Interviewer: What surface does the binder cover on this cystatin domain-containing protein from Vibrio caribbeanicus?

Designer: Three loops and neighboring strands, largely hydrophobic, with a glutamate and an arginine at one side. The 86-residue minibinder lays its first and third helices across them. All structures and binding verdicts here come from computation, not experiment.

Interviewer: The target sequence is: MKTSVIISIIASATLFGCSNAATSISNQKEQSYICQNKALAGGWSASDVTPEAKQAIALVIEKMGDDAELKRIDLVRIQIVSGMNYAVQFTLKNGEQWHAIVYRNLSNEYSIVEPAKLGILCQ

The starting binder, our working design, is: DEEKIEKLEKKTVKYLEKFMRLSSIFEKLKKKGDKKNAKKALKKLRKAYKKVIKTKDKLIKITSGKARQAYKDQKKELEDFFKSIQ

Predicted starting complex, target first:
Amino acid sequence: MKTSVIISIIASATLFGCSNAATSISNQKEQSYICQNKALAGGWSASDVTPEAKQAIALVIEKMGDDAELKRIDLVRIQIVSGMNYAVQFTLKNGEQWHAIVYRNLSNEYSIVEPAKLGILCQ
Amino acid sequence: DEEKIEKLEKKTVKYLEKFMRLSSIFEKLKKKGDKKNAKKALKKLRKAYKKVIKTKDKLIKITSGKARQAYKDQKKELEDFFKSIQ
């Protein structure tokens, strides 16, 4: 879930203050951290496109509305917390590339942590 | 030590994914009142649970600071969850 994973990511962002620049810096730090290949607690690692990752992406697509049609899944990264976080990048049929974060809890329930944002997840 | 941590984390992914799938199956069978299949699912779920706990314990032993605390917190939440669904 849960609050501890989300708070850890957000807390890193907020440690640098409250200015308008802090929001932009924290977004860059979050993406950089997600893209590092570190298998330590709180680290992210590459994943295959598993059925579970496809289910996470399907939830994101559903919340994006009727016009969002998946063309391809570009990238999946996972982070072990109590359950599992999925950071995903996908391309819609209209050519747009998006990314999102989904949490899968210990009961195998999926919820969106960060809704779809336009752009790539990792360079 | 980084190689050991990476190997243990890969094992944790494997067993945790199995645990999460089995927990969902177990809870559905309980809701249906299918006591016999729920008991069979619980047996498998407990095996996956023990494997995750074992990998967390090993990670706790070979880590320190914030990482060790994170593994301890993850272990506690898993223990509390497993108790709550039985």
């Amino acid at each position: 879930m849960k609050t501890s994973v989300i708070i850890s990511i957000i807390a890193s962002a907020t440690l640098f203050g409250c200015s308008n620049a802090a929001t932009s810096i924290s977004n860059q730090k979050e993406q950089s951290y997600i893209c590092q290949n570190k298998a330590l607690a709180g680290g992210w690692s590459a994943s295959d496109v598993t059925p579970e990752a496809k289910q996470a992406i399907a939830l994101v697509i559903e919340k994006m509305g009727d016009d969002a049609e998946l063309k391809r899944i570009d990238l999946v990264r996972i982070q072990i917390v109590s359950g599992m976080n999925y950071a995903v990048q996908f391309t819609l049929k209209n050519g747009e590339q998006w990314h999102a974060i989904v949490y899968r809890n210990l009961s195998n329930e999926y919820s969106i942590v960060e809704p779809a944002k336009l752009g790539i997840l990792c360079q | 030590d980084e190689e050991k941590i990476e190997k243990l984390e890969k094992k944790t992914v494997k067993y945790l994914e199995k645990f999460m799938r089995l927990s969902s199956i177990f809870e559905k069978l309980k809701k249906k009142g299918d006591k016999k299949n729920a008991k069979k699912a619980l047996k498998k779920l407990r095996k996956a649970y023990k494997k995750v706990i074992k990998t967390k314990d090993k990670l706790i032993k070979i880590t320190s600071g914030k990482a060790r605390q994170a593994y301890k917190d993850q272990k506690k939440e898993l223990e509390d969850f497993f108790k709550s669904i039985q």

Binder Glu9 rests against target Ala39, and Phe19 against target Leu106. Are Glu9 to Thr and Phe19 to Leu tolerated together without loss of affinity?

Designer: Yes, with predicted affinity about unchanged. Thr9 only grazes target Ile80 and Leu19 grazes Leu106, so neither original contact seems essential. The working design stays.

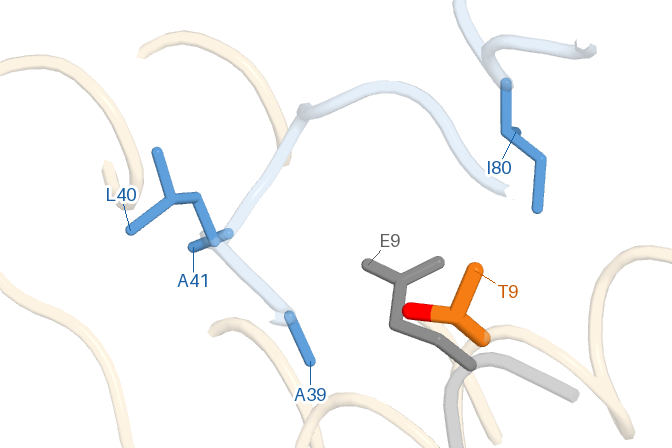
Glu9 to Thr near target Ala39, Leu40 and Ile80, with the old side chain gray, the new orange and target residues blue. Each close-up shows one of several predicted models, with close polar atoms joined by dashes; a bond that most other predictions lack is treated as absent in the text.

Interviewer: Thr12 sits against target Ile80. Will Thr12 to Leu let the binder engage more strongly?

Designer: No, about as strongly in the model. Leucine meets the same isoleucine, and its extra hydrophobic surface apparently adds little.

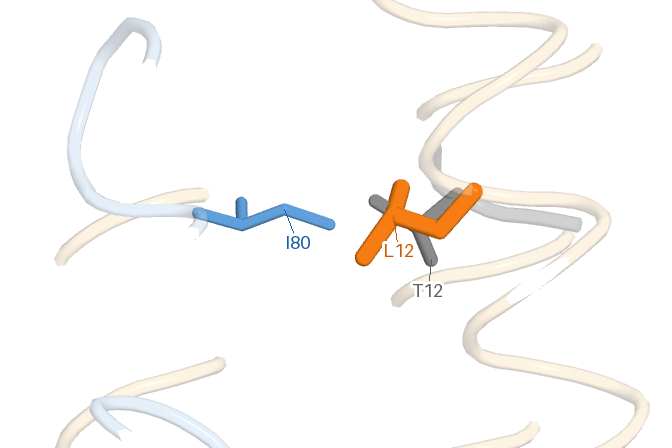
Thr12 to Leu beside target Ile80.

Interviewer: Up, down or flat: what about Thr12 to Lys, at that same contact, plus Phe81 to His, where the third helix meets target Leu106 and Ser107?

Designer: Sharply down, by prediction. Both keep their partners, but binder Ser23 loses its hydrogen bond to the target's Leu106 backbone. A charge beside Ile80 could be costly, though this mutant cannot separate the substitutions.

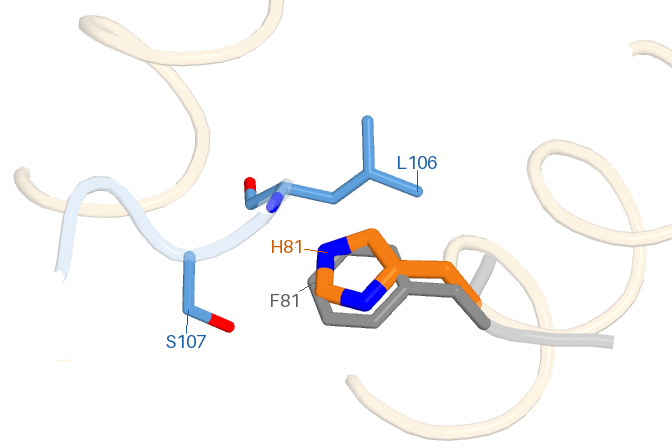
Phe81 to His beside target Leu106 and Ser107.

Interviewer: What happens to binding with Phe81 to Trp, against those same two target residues?

Designer: It likely falls a long way. Tryptophan still touches both, so the contacts explain little; the double ring may be too bulky for this loop.

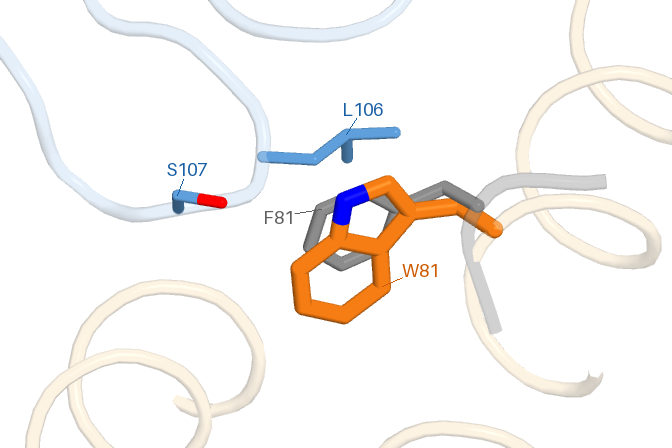
Phe81 to Trp beside target Leu106 and Ser107.

Interviewer: Glu6 leans on target Ala39. How would Glu6 to Val change engagement?

Designer: It leaves predicted engagement unchanged. Valine keeps the contact, and binder Tyr71 gains a hydrogen bond to the Ala39 backbone. The charge seems dispensable.

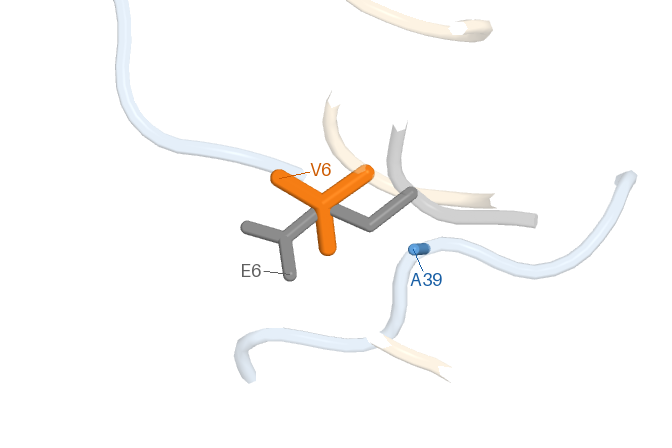
Glu6 to Val beside target Ala39.

Interviewer: Is Phe81 to His alone, at target Leu106 and Ser107, a gain or a loss?

Designer: Seemingly a wash in the model. Histidine, a single ring like phenylalanine, keeps both contacts. That points to Lys12, alone or in combination, as the earlier problem.

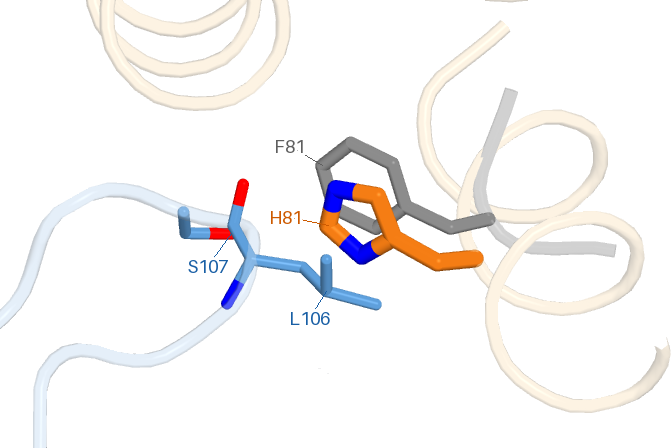
Phe81 to His with target Leu106 and Ser107.

Interviewer: Phe19, Ser24 and Gln74 touch target Leu106, Asn108 and Val81, respectively. Are Phe19 to Met, Ser24 to His and Gln74 to Val tolerated together?

Designer: No, much predicted affinity is lost. His24 and Val74 keep their partners, but Met19 hardly reaches Leu106, and binder Ser23 and Glu27 lose their hydrogen bonds to that loop. The fit there probably suffers, with no single substitution clearly responsible.

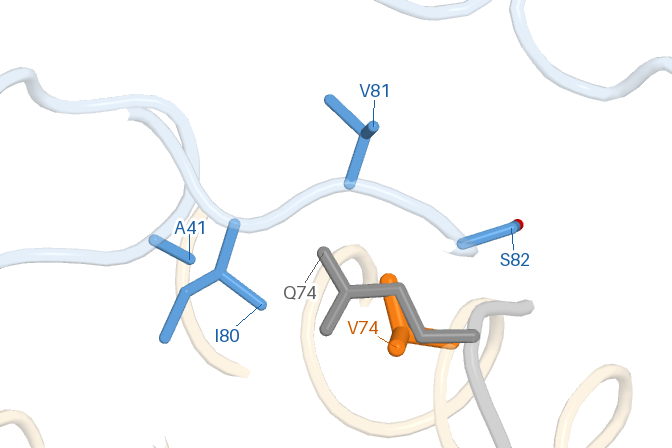
Gln74 to Val near target Ile80, Val81 and Ser82.

Interviewer: Ile5, early in the first helix, contacts target Leu40. Will Ile5 to Leu make engagement stronger?

Designer: Yes, the model has it stronger. Leucine reaches both Leu40 and Ala41 on the target, and binder Glu2 gains a hydrogen bond to the Ala39 backbone. Branching farther from the helix may suit this hydrophobic loop. This becomes the working design.

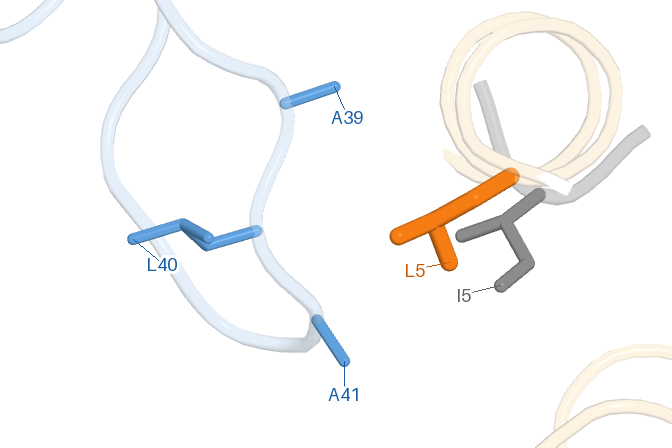
Ile5 to Leu beside target Ala39, Leu40 and Ala41.

Interviewer: Up, down or flat for Thr12 to His, facing target Ile80?

Designer: Down, as computed. Histidine keeps that contact, but binder Leu16, Glu17 and Phe19 lose theirs with target Gly83, Met84 and Leu106. A polar ring may seat the helix less well than threonine or leucine.

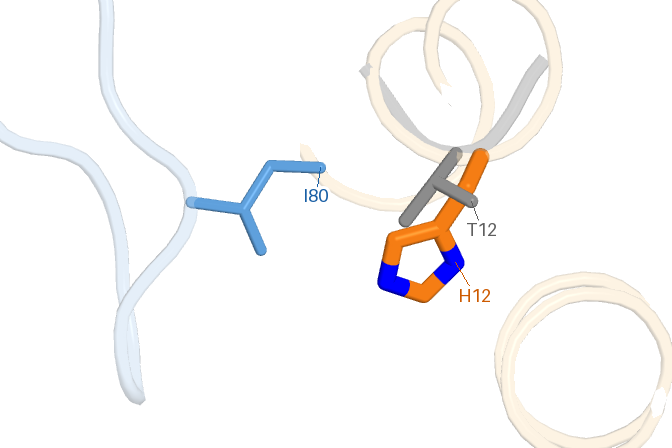
Thr12 to His beside target Ile80, with the old binder laid onto the new pose.

Interviewer: Ala67, in the third helix, now just brushes target Ala41. What happens with Ala67 to Pro?

Designer: Predicted binding stays put. Proline sits more closely against Ala41, but it also strains helices, which might cancel any benefit.

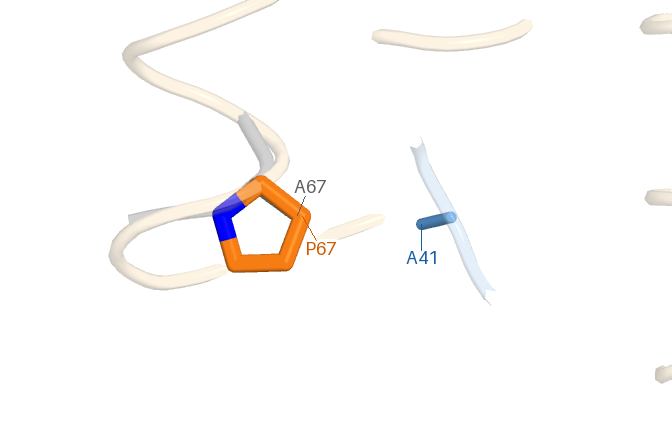
Ala67 to Pro beside target Ala41, with the old binder laid onto the new pose.

Interviewer: Leu16 lies over target Gly83. How would Leu16 to Trp change engagement?

Designer: It greatly weakens predicted engagement. Tryptophan touches target Ile80 and hydrogen-bonds to the Gly83 backbone, but contacts with the target's Ala39 to Gly42 loop rearrange, and Leu5 loses Ala41. The large ring probably displaces the helix.

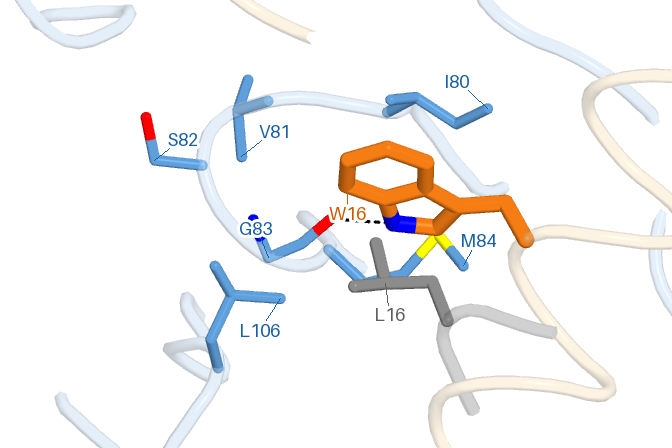
Leu16 to Trp near target Ile80, Gly83 and Met84.

Interviewer: Ser24 touches target Asn108, and Phe81 touches target Leu106 and Ser107. Is Ser24 to Gly with Phe81 to His a gain or a loss?

Designer: Seemingly a gain in predicted binding, and both enter the working design. Gly24 only skims the loop, while His81 keeps its contacts and hydrogen-bonds to the Leu106 backbone. Binder Met20 also reaches target Asn105. His81 alone was neutral earlier, so glycine may let the loop settle closer, but it is never tested alone.

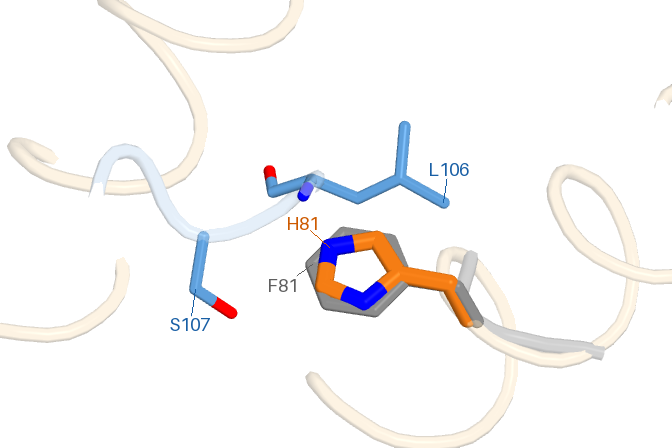
Phe81 to His against target Leu106 and Ser107.

Interviewer: Met20 spans target Gly83, Met84, Arg104, Asn105 and Leu106, while Arg21 lightly touches target Glu52, Arg104 and Asn108. Are Met20 to Asp and Arg21 to Glu tolerated?

Designer: No, predicted affinity drops steeply, and the model finds no reliable binding arrangement. Burying aspartate in methionine's place is plausibly costly, and Glu21 could repel Glu52, but their effects are not separated.

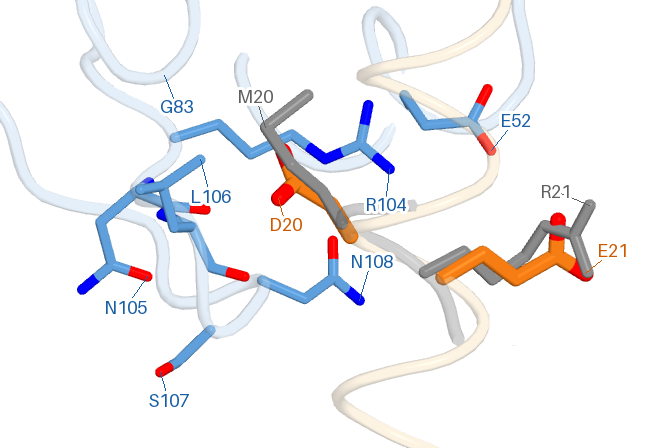
Met20 to Asp and Arg21 to Glu near target Glu52, Arg104 and Leu106, laid onto the earlier design's pose.

Interviewer: Leu5 contacts target Leu40 and Ala41, and Glu77 hydrogen-bonds to target Ser82. Will Leu5 to Ala with Glu77 to Trp engage more strongly?

Designer: No, less strongly by prediction. Ala5 loses Ala41, and Trp77 rests on target Val81 and Ser82 without the hydrogen bond. Either the lost reach or the added bulk could matter.

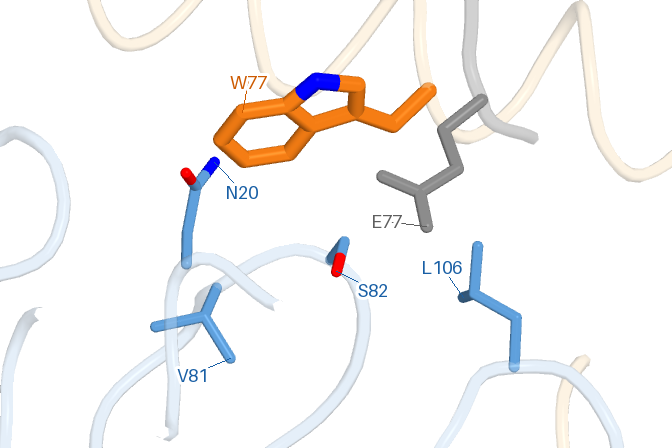
Glu77 to Trp near target Val81, Ser82 and Leu106.

Interviewer: Glu2 now only grazes target Lys38 and Ala39. Up, down or flat for Glu2 to Tyr?

Designer: Flat, as modelled. Tyrosine merely brushes Ala39, probably because this helix tip lies at the interface's rim.

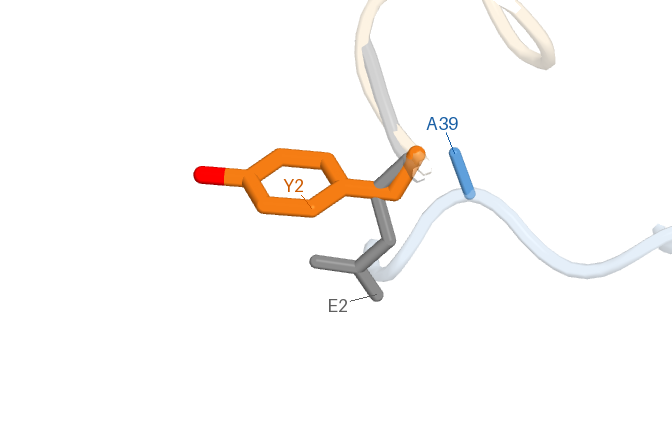
Glu2 to Tyr near target Ala39, with the old binder laid onto the new pose.

Interviewer: Tyr71 covers target Ala41 and hydrogen-bonds to the Gly42 backbone; Leu78 contacts target Leu106. What happens with Tyr71 to Glu and Leu78 to Phe?

Designer: Predicted binding goes down. Glu71 touches Ala41 and bonds to its backbone instead, and Phe78 keeps Leu106, but binder Leu5 and Phe19 lose contact with those two residues. Losing one ring or adding the other may disturb the fit.

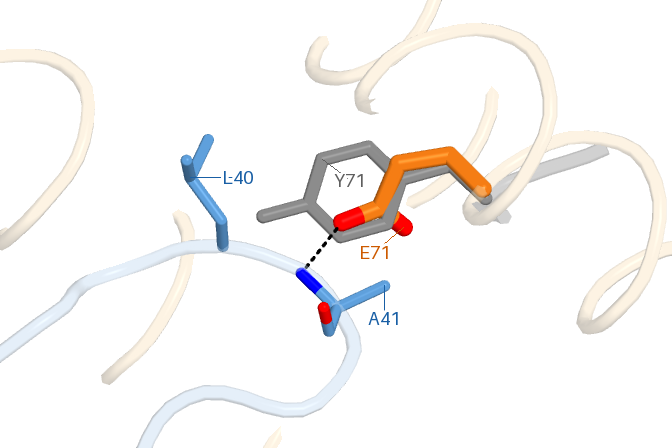
Tyr71 to Glu near target Leu40 and Ala41, with the old binder laid onto the new pose.

Interviewer: How would Glu77 to Ala, at the hydrogen bond with target Ser82, change engagement?

Designer: Expected engagement is unchanged, although alanine scarcely touches the target. That bond seems dispensable, so its loss probably does not explain the Ala5 and Trp77 mutant.

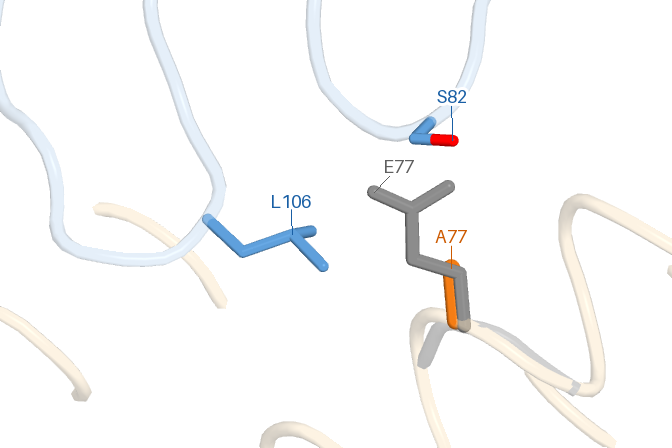
Glu77 to Ala near target Ser82 and Leu106.

Interviewer: Met20 bridges target Met84 and the Leu106 loop, Arg21 skims target Glu52, and Leu78 meets Leu106. Are Met20 to Phe, Arg21 to Leu and Leu78 to Trp together a gain or a loss?

Designer: Seemingly a loss in predicted binding. Phe20 gives up target Gly83 and Met84 while gaining Asn108, and Leu21 makes no lasting contact. Trp78 keeps Leu106 and hydrogen-bonds to the target's Ser82 backbone. Two added rings may crowd the site, though neither is isolated.

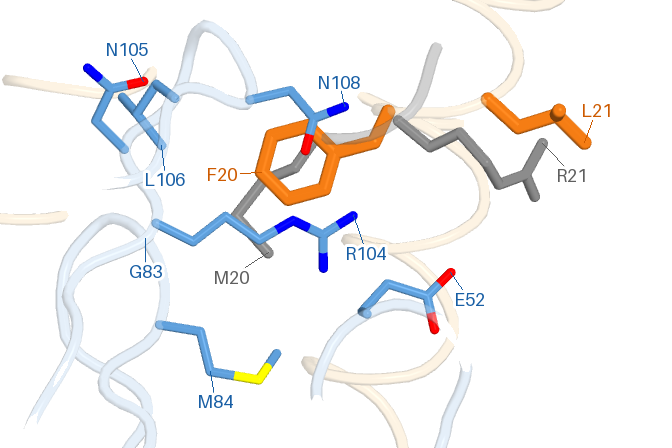
Met20 to Phe and Arg21 to Leu near target Glu52, Met84, Arg104 and Leu106.

Interviewer: Glu6 touches target Ala39, and Glu9 hydrogen-bonds to the target's Gly42 backbone. Glu17 contacts target Met84, sits near the like-charged Glu52 and has a backbone hydrogen bond with Arg104. Are Glu6 to Ala, Glu9 to Leu and Glu17 to Asp tolerated?

Designer: Yes, and predicted affinity even improves, so all three are kept. Ala6 and Leu9 touch the target only lightly. Asp17, still near Glu52, keeps the backbone bond and adds a salt bridge to Arg104, while binder Leu16 picks up Met84. That bridge may help, as may shedding two charges beside hydrophobic residues; the credit is unresolved.

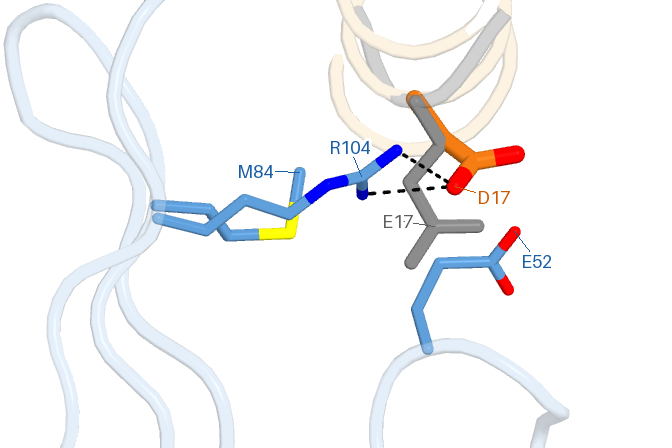
Glu17 to Asp near target Glu52, Met84 and Arg104, with the old binder laid onto the new pose.

Interviewer: Which design comes out best overall?

Designer: That last mutant, predicted to bind far better than the start, with a confidently modelled interface. It carries Leu5, Ala6, Leu9, Asp17, Gly24 and His81: DEEKLAKLLKKTVKYLDKFMRLSGIFEKLKKKGDKKNAKKALKKLRKAYKKVIKTKDKLIKITSGKARQAYKDQKKELEDHFKSIQ

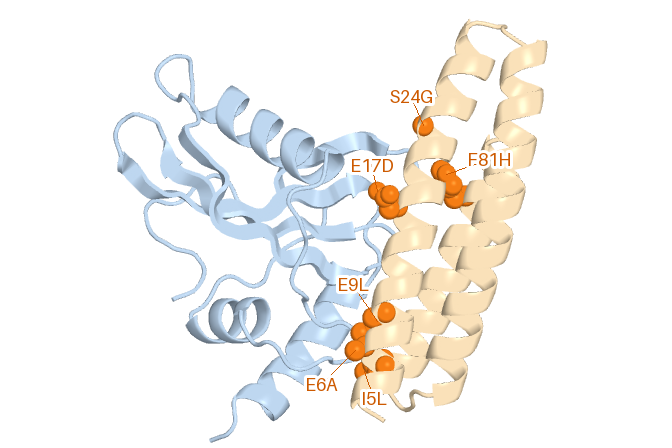
The final complex, target pale blue and binder pale orange, with side chains that differ from the start as orange spheres.

Interviewer: What does this target want from a binder?

Designer: The predictions favor moderately sized, uncharged side chains along the first helix: Leu5 on target Leu40, threonine or leucine at 12 and Val13 on target Ile80, Leu16 on target Met84, and flexible Met20 reaching from there to Leu106. On the third helix, they favor keeping Tyr71 over target Ala41 and a single ring at 81, with histidine paired with Gly24.

Polar partners complete the modelled interface: Asp17 with target Arg104, Arg21 with target Glu52, Ser23 and His81 with the target's Leu106 backbone, and Glu27 with target Ser107. Binder positions 2, 6, 67 and 77 each accept a substitution with little predicted effect.

The predictions argue against tryptophan at 16 or 81 and histidine at 12. Less certainly, since these come with other substitutions, they disfavor lysine at 12, acids at 20 and 21, and aromatic rings at 20 or 78.